# Side-chain swaps in a nanobody directed at a bacterial CRM domain-containing protein

The nanobody covers a surface of a bacterial CRM domain-containing protein where helices, strands and loops meet. Leucines and a phenylalanine give this surface a nonpolar patch, with acidic and basic residues nearby.

Target sequence: MESGSEDQPRLTGAERSKLRSLAQTLDPKVFVGKAGVNTGIANLLAEAFRNADLVKVRFTAEREEMDKQAQELAKLTESEVIGSVGRTATFFKLGAEIE

Starting nanobody sequence: EVQLVESGGGLVQAGGSLRLSCAASGFISGITITGWYRQAPGKQRVVVASILEGGGAKYANSVKGRFTISRDNAKNTVYLQMNSLKPEDTAVYYCARKTILTSSGDASWGQGTQVTVSS

Computed backbone of the complex, before any changes:
Amino acid sequence: MESGSEDQPRLTGAERSKLRSLAQTLDPKVFVGKAGVNTGIANLLAEAFRNADLVKVRFTAEREEMDKQAQELAKLTESEVIGSVGRTATFFKLGAEIE
Amino acid sequence: EVQLVESGGGLVQAGGSLRLSCAASGFISGITITGWYRQAPGKQRVVVASILEGGGAKYANSVKGRFTISRDNAKNTVYLQMNSLKPEDTAVYYCARKTILTSSGDASWGQGTQVTVSS
Repeated sequence: MESGSEDQPRLTGAERSKLRSLAQTLDPKVFVGKAGVNTGIANLLAEAFRNADLVKVRFTAEREEMDKQAQELAKLTESEVIGSVGRTATFFKLGAEIE
Repeated sequence: EVQLVESGGGLVQAGGSLRLSCAASGFISGITITGWYRQAPGKQRVVVASILEGGGAKYANSVKGRFTISRDNAKNTVYLQMNSLKPEDTAVYYCARKTILTSSGDASWGQGTQVTVSS
């Protein structure tokens, strides 16, 4: 019997691999422009999580800045970056469930 | 395809404990999330706790430290251990299971089990 960990869900390596595979089929739903991450972008991602547990975000920034923006956005939305490809990163949030 | 049956509800005094079970049968493909939800009279159904197949879990702030979600993959069952119960925990408790990419509305739901906490 596995007892669940508290506060922050932890994905196993196998789960992360499966989520990255699923991410390949996703279209981006949130777009981060030259202005970068702000409250508005965070609200857009939070709204997307109302209907999905896995959301792809497209960035315009270069890789180093994109990685920083993705981590900032994850903190603001209480989600986790599970992978990135090119100028996209995919975010996971457990518990985006029935209102 | 997935059928869920909750059990373990009942009447308990404040400070007491209950353990809910959610037995699943049938098939669902993909990565699944199983959760416990509750609906108090006249209120909306809200999430209490969720668990991934690998054991990662998340809790509502109101139950952190009191409730523990767990799973037994061999029995295909998810549990909610509820300790230090309060009258505000009174509700019908539902379990639900869905895949990562589907909306909550596509989840499979049980019929619910009543938990009543008296002062």

Every structure and binding outcome described here is computed rather than measured. Residues are numbered sequentially along each chain, without an antibody numbering scheme. Each step alters the parent sequence, meaning the best design so far, and is compared with it.

## E53L

Binder E53, in CDR2, only grazes target E2 and E15. Prediction classifies the E53L mutant as affinity-reducing, and the parent sequence stays. The variant has no reliable modelled pose, so contacts cannot explain the loss, although a nonpolar side chain may be ill suited to this charged neighborhood.

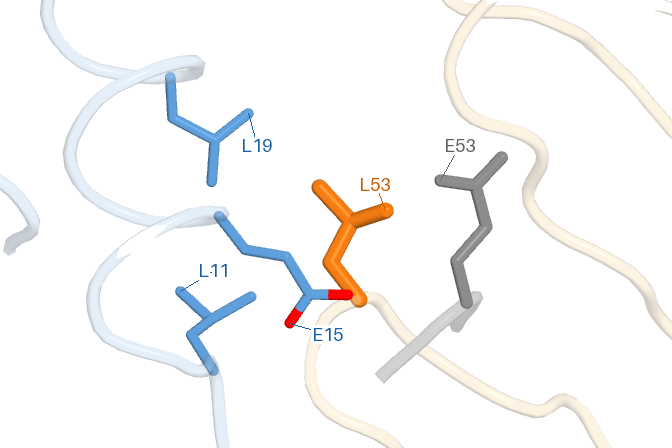
E53L laid onto the parent's pose, with the old side chain in gray, the new one in orange and target L11, E15 and L19 in blue. Throughout, dashed lines are the polar contacts of just the one model drawn; the description keeps to bonds found in a majority of the models.

## L52I

Binder L52, in CDR2, rests against target F92 and L94. In the predictions, L52I seems to diminish affinity, and it is dropped. No dependable bound structure emerges. Isoleucine matches leucine in size but branches closer to the backbone, which suggests that shape matters here as well as hydrophobicity.

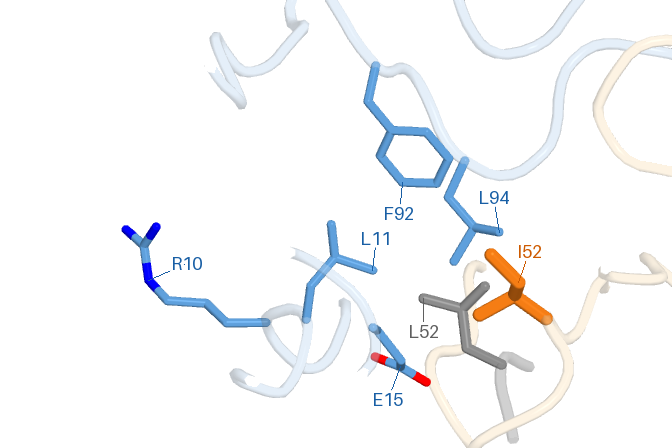
L52I with target R10, L11, E15, F92 and L94.

## K98L

Binder K98, in CDR3, forms a salt bridge with target D53. Benchmarked against the parent sequence, the K98L variant ranks lower for predicted binding and is set aside. Its placement on the target is uncertain, but leucine cannot pair with a carboxylate, so loss of the salt bridge is a plausible cause.

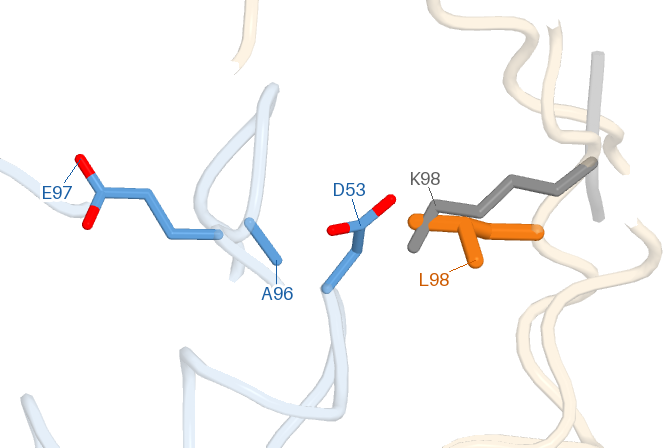
K98L with target D53, A96 and E97.

## S104R

Binder S104, in CDR3, lies against target I98. Under S104R, the computed affinity hardly moves, and the parent sequence is retained. The arginine contacts target N51, pairs with it backbone to backbone and hydrogen-bonds to the main chain of target E97. Binder L101 meanwhile leaves target L22, so gains and losses may cancel.

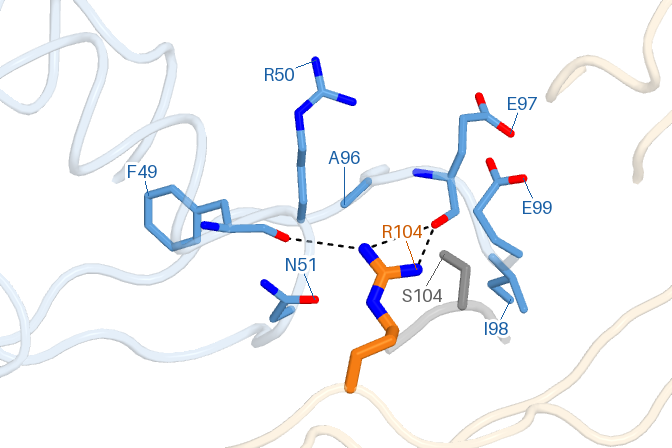
S104R, with the old binder laid onto the new pose, near target R50, N51, E97 and I98.

## S50R+L101F

Binder S50, in CDR2, touches target L94, while binder L101, in CDR3, sits against target L22 and L54. For the S50R+L101F variant, the interface is predicted to bind about as well as before, and neither swap is kept.

The arginine merely brushes target L94 and G95, and the phenylalanine trades the leucine's packing for a backbone hydrogen bond with target D53. Binder T102 reaches target L26, while binder S104 leaves target I98. Contacts appear to be redistributed without net benefit.

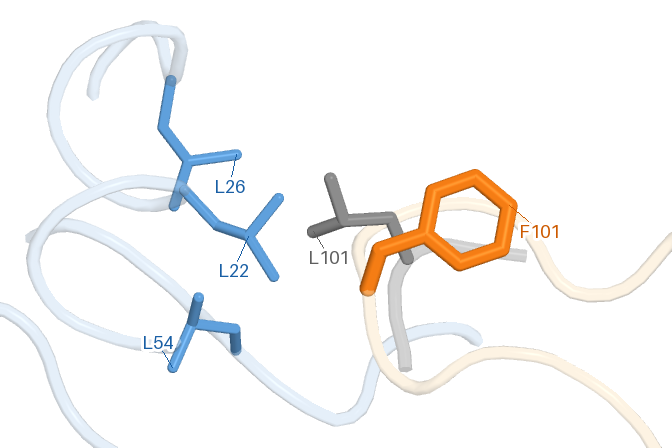
L101F with target L22, L26 and L54.

## I33P+E53Y

Binder I33, in CDR1, contacts target D53 and L94, and binder E53 skims target E2 and E15. The I33P+E53Y mutant is classed as strongly affinity-reducing in prediction and is discarded. No trustworthy pose is available. Proline could distort the CDR1 backbone, and tyrosine replaces a charge with bulk, but their effects cannot be separated.

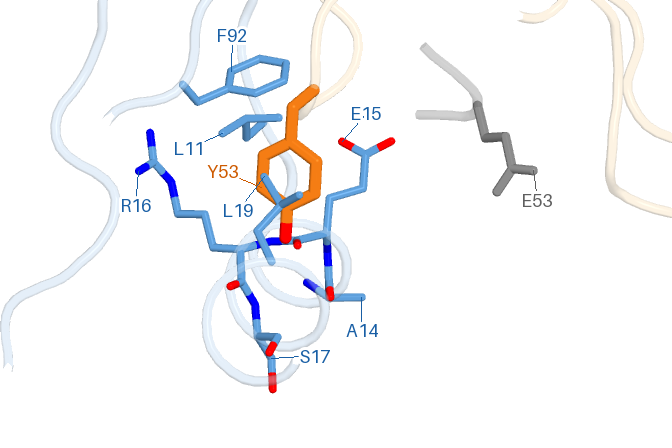
E53Y laid onto the parent's pose, near target L11, A14, E15, L19 and F92.

## I100M

Binder I100, in CDR3, nestles among target L19, D53, L54 and F92. I100M seems to leave modelled affinity essentially intact, so the parent sequence stands. Methionine finds no consistent partner, binder T102 gains contact with target L26, and binder S104 loses target I98. The contacts do not readily explain why giving up the isoleucine's packing costs so little.

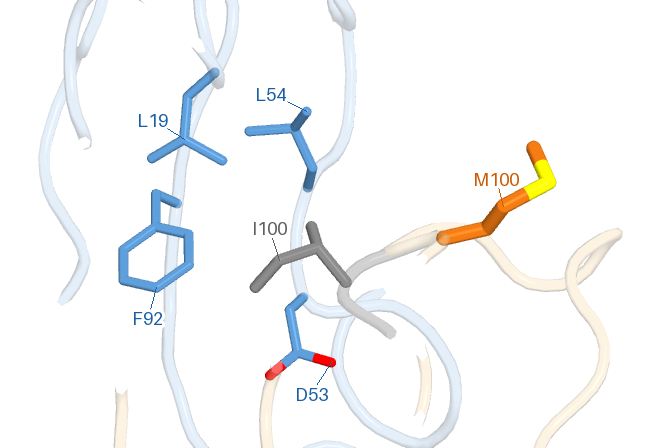
I100M with target L19, D53, L54 and F92.

## E53I

This step replaces binder E53, with its glancing contacts to target E2 and E15, by isoleucine. Compared with the parent sequence, E53I ranks far lower for predicted binding and is rejected. The pose is again unresolved. Taken with E53L, the result suggests that an aliphatic side chain is a poor substitute for glutamate here, despite the glutamate's sparse contacts.

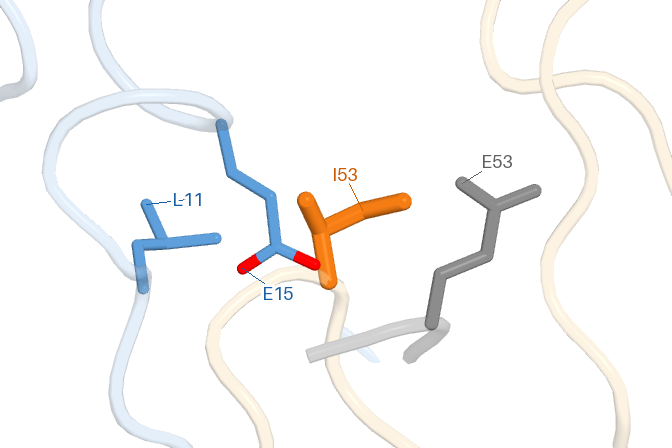
E53I laid onto the parent's pose, beside target L11 and E15.

## I100V

Binder I100, which contacts target L19, D53, L54 and F92, is shortened by one carbon. Under I100V, predicted affinity moves sharply upward, and the variant becomes the parent sequence.

Valine gives up target F92 but keeps the other packing partners and adds backbone hydrogen bonds with target D53 and L54. The backbones of binder S103 and S104 now bond to target N51 and E97, respectively, while binder S104 and W109 lose contact with target I98. A smaller side chain plausibly lets CDR3 settle close enough to pair with the target's main chain.

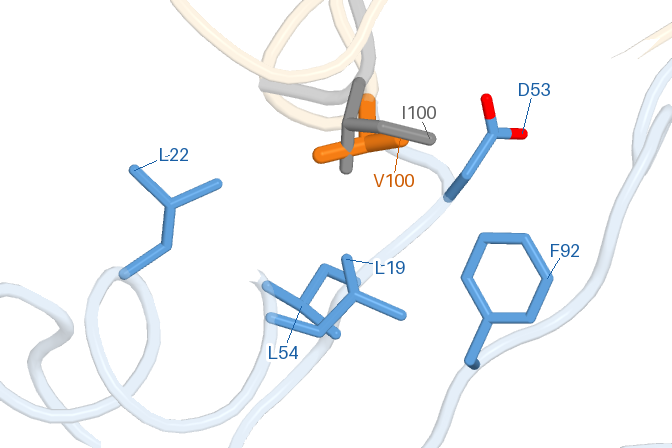
I100V with target L19, L22, D53, L54 and F92.

## I33V+S104P

Binder I33 leans on target D53 and L94, and binder S104 now hydrogen-bonds to target E97. For the I33V+S104P variant, the interface is expected to bind better, and both swaps are carried forward.

Valine retains only target L94, proline lightly touches target R50, A96 and E97, and binder V100 stops packing against target L54. These thinner contacts do not account for the gain. Proline may stiffen CDR3 in a useful conformation, but neither swap is tested alone.

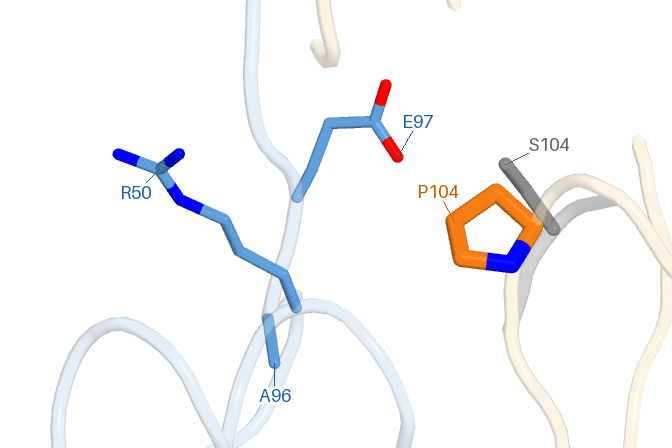
S104P with target R50, A96 and E97.

## L52Y

Binder L52, seated against target F92 and L94, becomes tyrosine. The predicted classification for L52Y is strongly affinity-reducing, so leucine stays.

The ring keeps both partners and also reaches target L11 and E15. However, binder G54 loses its backbone hydrogen bond to target E15, and binder V100 loses target L19. The added bulk may disturb neighboring contacts, consistent with the sensitivity to shape suggested by L52I.

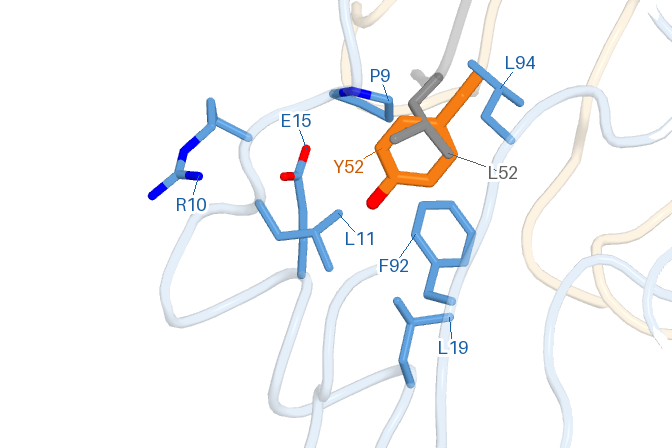
L52Y with target L11, E15, L19, F92 and L94.

## S50N+L101D

Binder S50 abuts target L94, and binder L101 lies on target L22 and L54. Benchmarked against the parent sequence, S50N+L101D ranks far lower for computed binding and is not adopted. Asparagine still meets target L94, whereas aspartate keeps only target L22. Placing a carboxylate among leucines is probably costly, though the asparagine may also contribute.

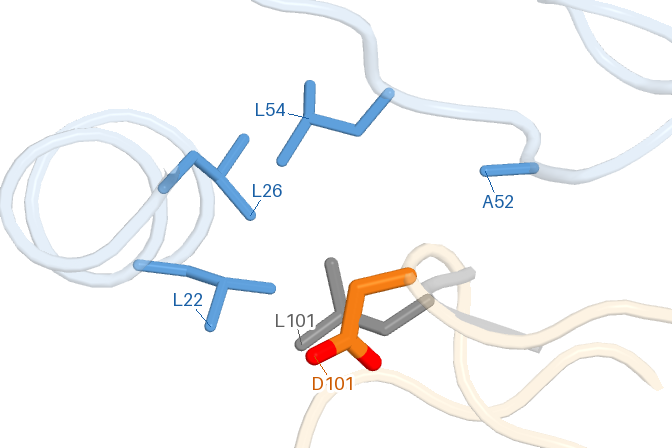
L101D with target L22, L26, A52 and L54.

## I31N

Binder I31, in CDR1, lies along a target helix at K18, L19 and L22. Under I31N, modelled affinity moves downward, and isoleucine is retained. Asparagine maintains contact with target K18 and L22 but loses L19. A polar amide is presumably a poorer cover for this largely nonpolar helix face.

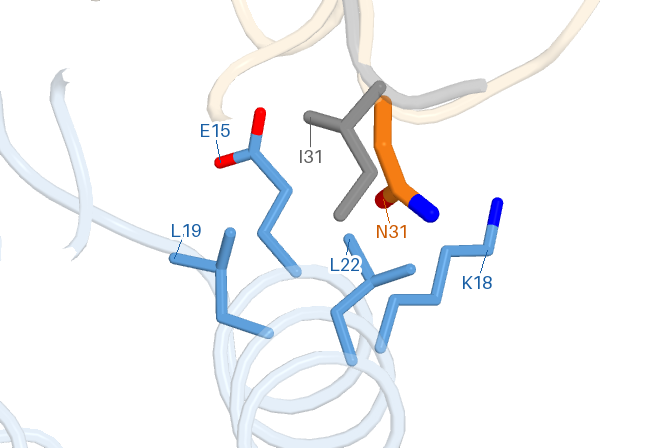
I31N with target E15, K18, L19 and L22.

## L101I+S103L

Binder L101 contacts target L22 and L54, while binder S103, also in CDR3, touches target N51 and pairs with its backbone. For the L101I+S103L variant, the interface is predicted to bind far worse, and both swaps are dropped.

Isoleucine keeps the same partners, but the new leucine loses the backbone bond and scarcely reaches target N51. Binder V100 and P104 gain packing with target L54 and N51, respectively. The broken backbone pairing is a possible cause, although altered branching at binder position 101 cannot be excluded.

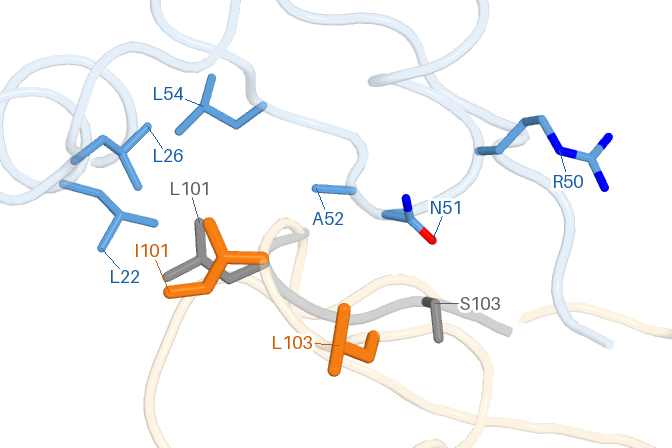
L101I+S103L with target L22, L26, R50, N51, A52 and L54.

## G56S

Binder G56, in CDR2, makes only faint contact with target P9, R10 and L94. G56S seems to enhance predicted affinity, and it joins the parent sequence.

Serine rests on target P9, hydrogen-bonds to the backbone of target R10 and engages target E15 through both side chain and backbone. Nearby, binder G55 takes over from G54 in bonding to target E15, binder L52 exchanges target L94 for E15, and binder E53 gains a salt bridge with target K18. Binder K58 also no longer sits close to the like charge of target K93. The small hydroxyl group likely anchors a broader polar network around CDR2.

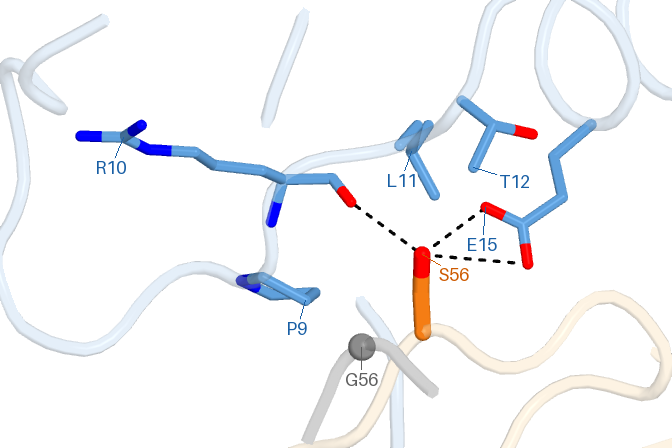
G56S with target P9, R10, L11, T12 and E15.

## K58I

Binder K58, in CDR2, lies against target L94. Relative to the parent sequence, K58I ranks far lower for predicted binding, and lysine remains.

Isoleucine contacts target D7, Q8, P9 and L94, and the pose shifts. Binder G54, K64 and K98 gain contacts with target E15, E6 and I98, respectively. However, binder R45 leaves target I98, and binder V100 loses both its packing and its backbone bond with target D53. The new local contacts may come at the expense of the seating of CDR3.

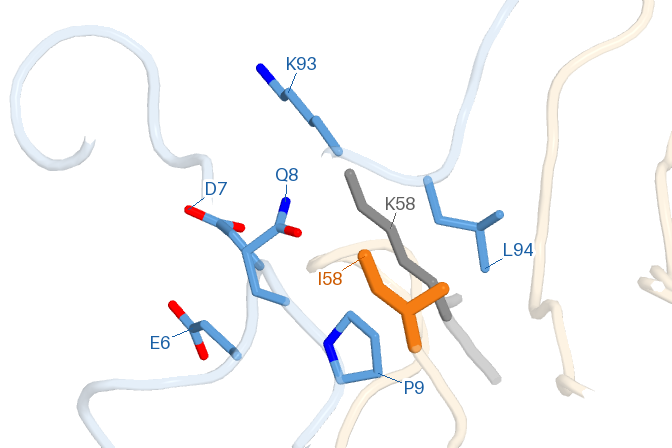
K58I with target E6, D7, Q8, P9, K93 and L94.

## I33V+G56S+I100V+S104P

The best design of the series carries I33V+G56S+I100V+S104P. It ranks far above the starting nanobody for predicted binding, and its interface is modelled with confidence.

Final nanobody sequence: EVQLVESGGGLVQAGGSLRLSCAASGFISGITVTGWYRQAPGKQRVVVASILEGGSAKYANSVKGRFTISRDNAKNTVYLQMNSLKPEDTAVYYCARKTVLTSPGDASWGQGTQVTVSS

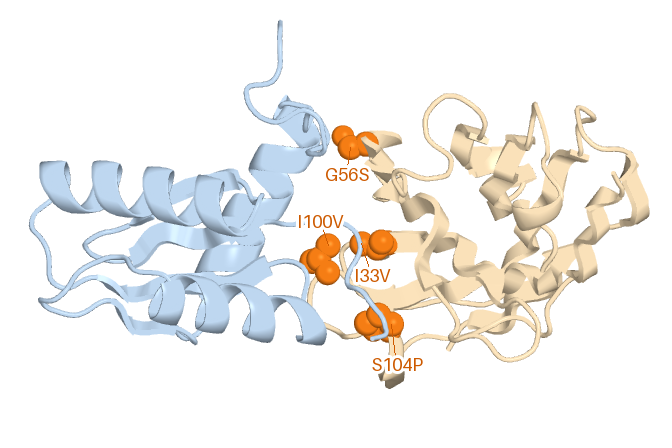
The final complex, with the target in pale blue, the binder in pale orange and side chains that differ from the start as orange spheres.

The predictions favor a binder that covers the target's nonpolar patch with closely fitted aliphatic side chains. Binder I31, V100 and L101 together cover target L19, L22, L26 and L54, while binder L52 meets target F92 and binder V33 meets target L94. Valine is the preferred residue among those tried at binder position 100, where the backbone pairs with target D53 and L54. Binder S103 extends that pairing to target N51. Binder V33 and P104 are supported only as a pair.

Around the patch, the predictions favor complementary polar groups: serine at binder position 56 for target R10 and E15, glutamate at 53 for target K18, and lysine at 98 for target D53. Lysine is also preferred over isoleucine at binder position 58, beside target L94.

They disfavor aliphatic replacements for those charged binder residues, isoleucine or tyrosine at 52, and asparagine at 31. Proline at 33, aspartate at 101 and leucine at 103 also warrant caution, although each appears only in a double swap. Overall, the modelled interface favors side chains that preserve backbone pairing over those that simply touch more of the target.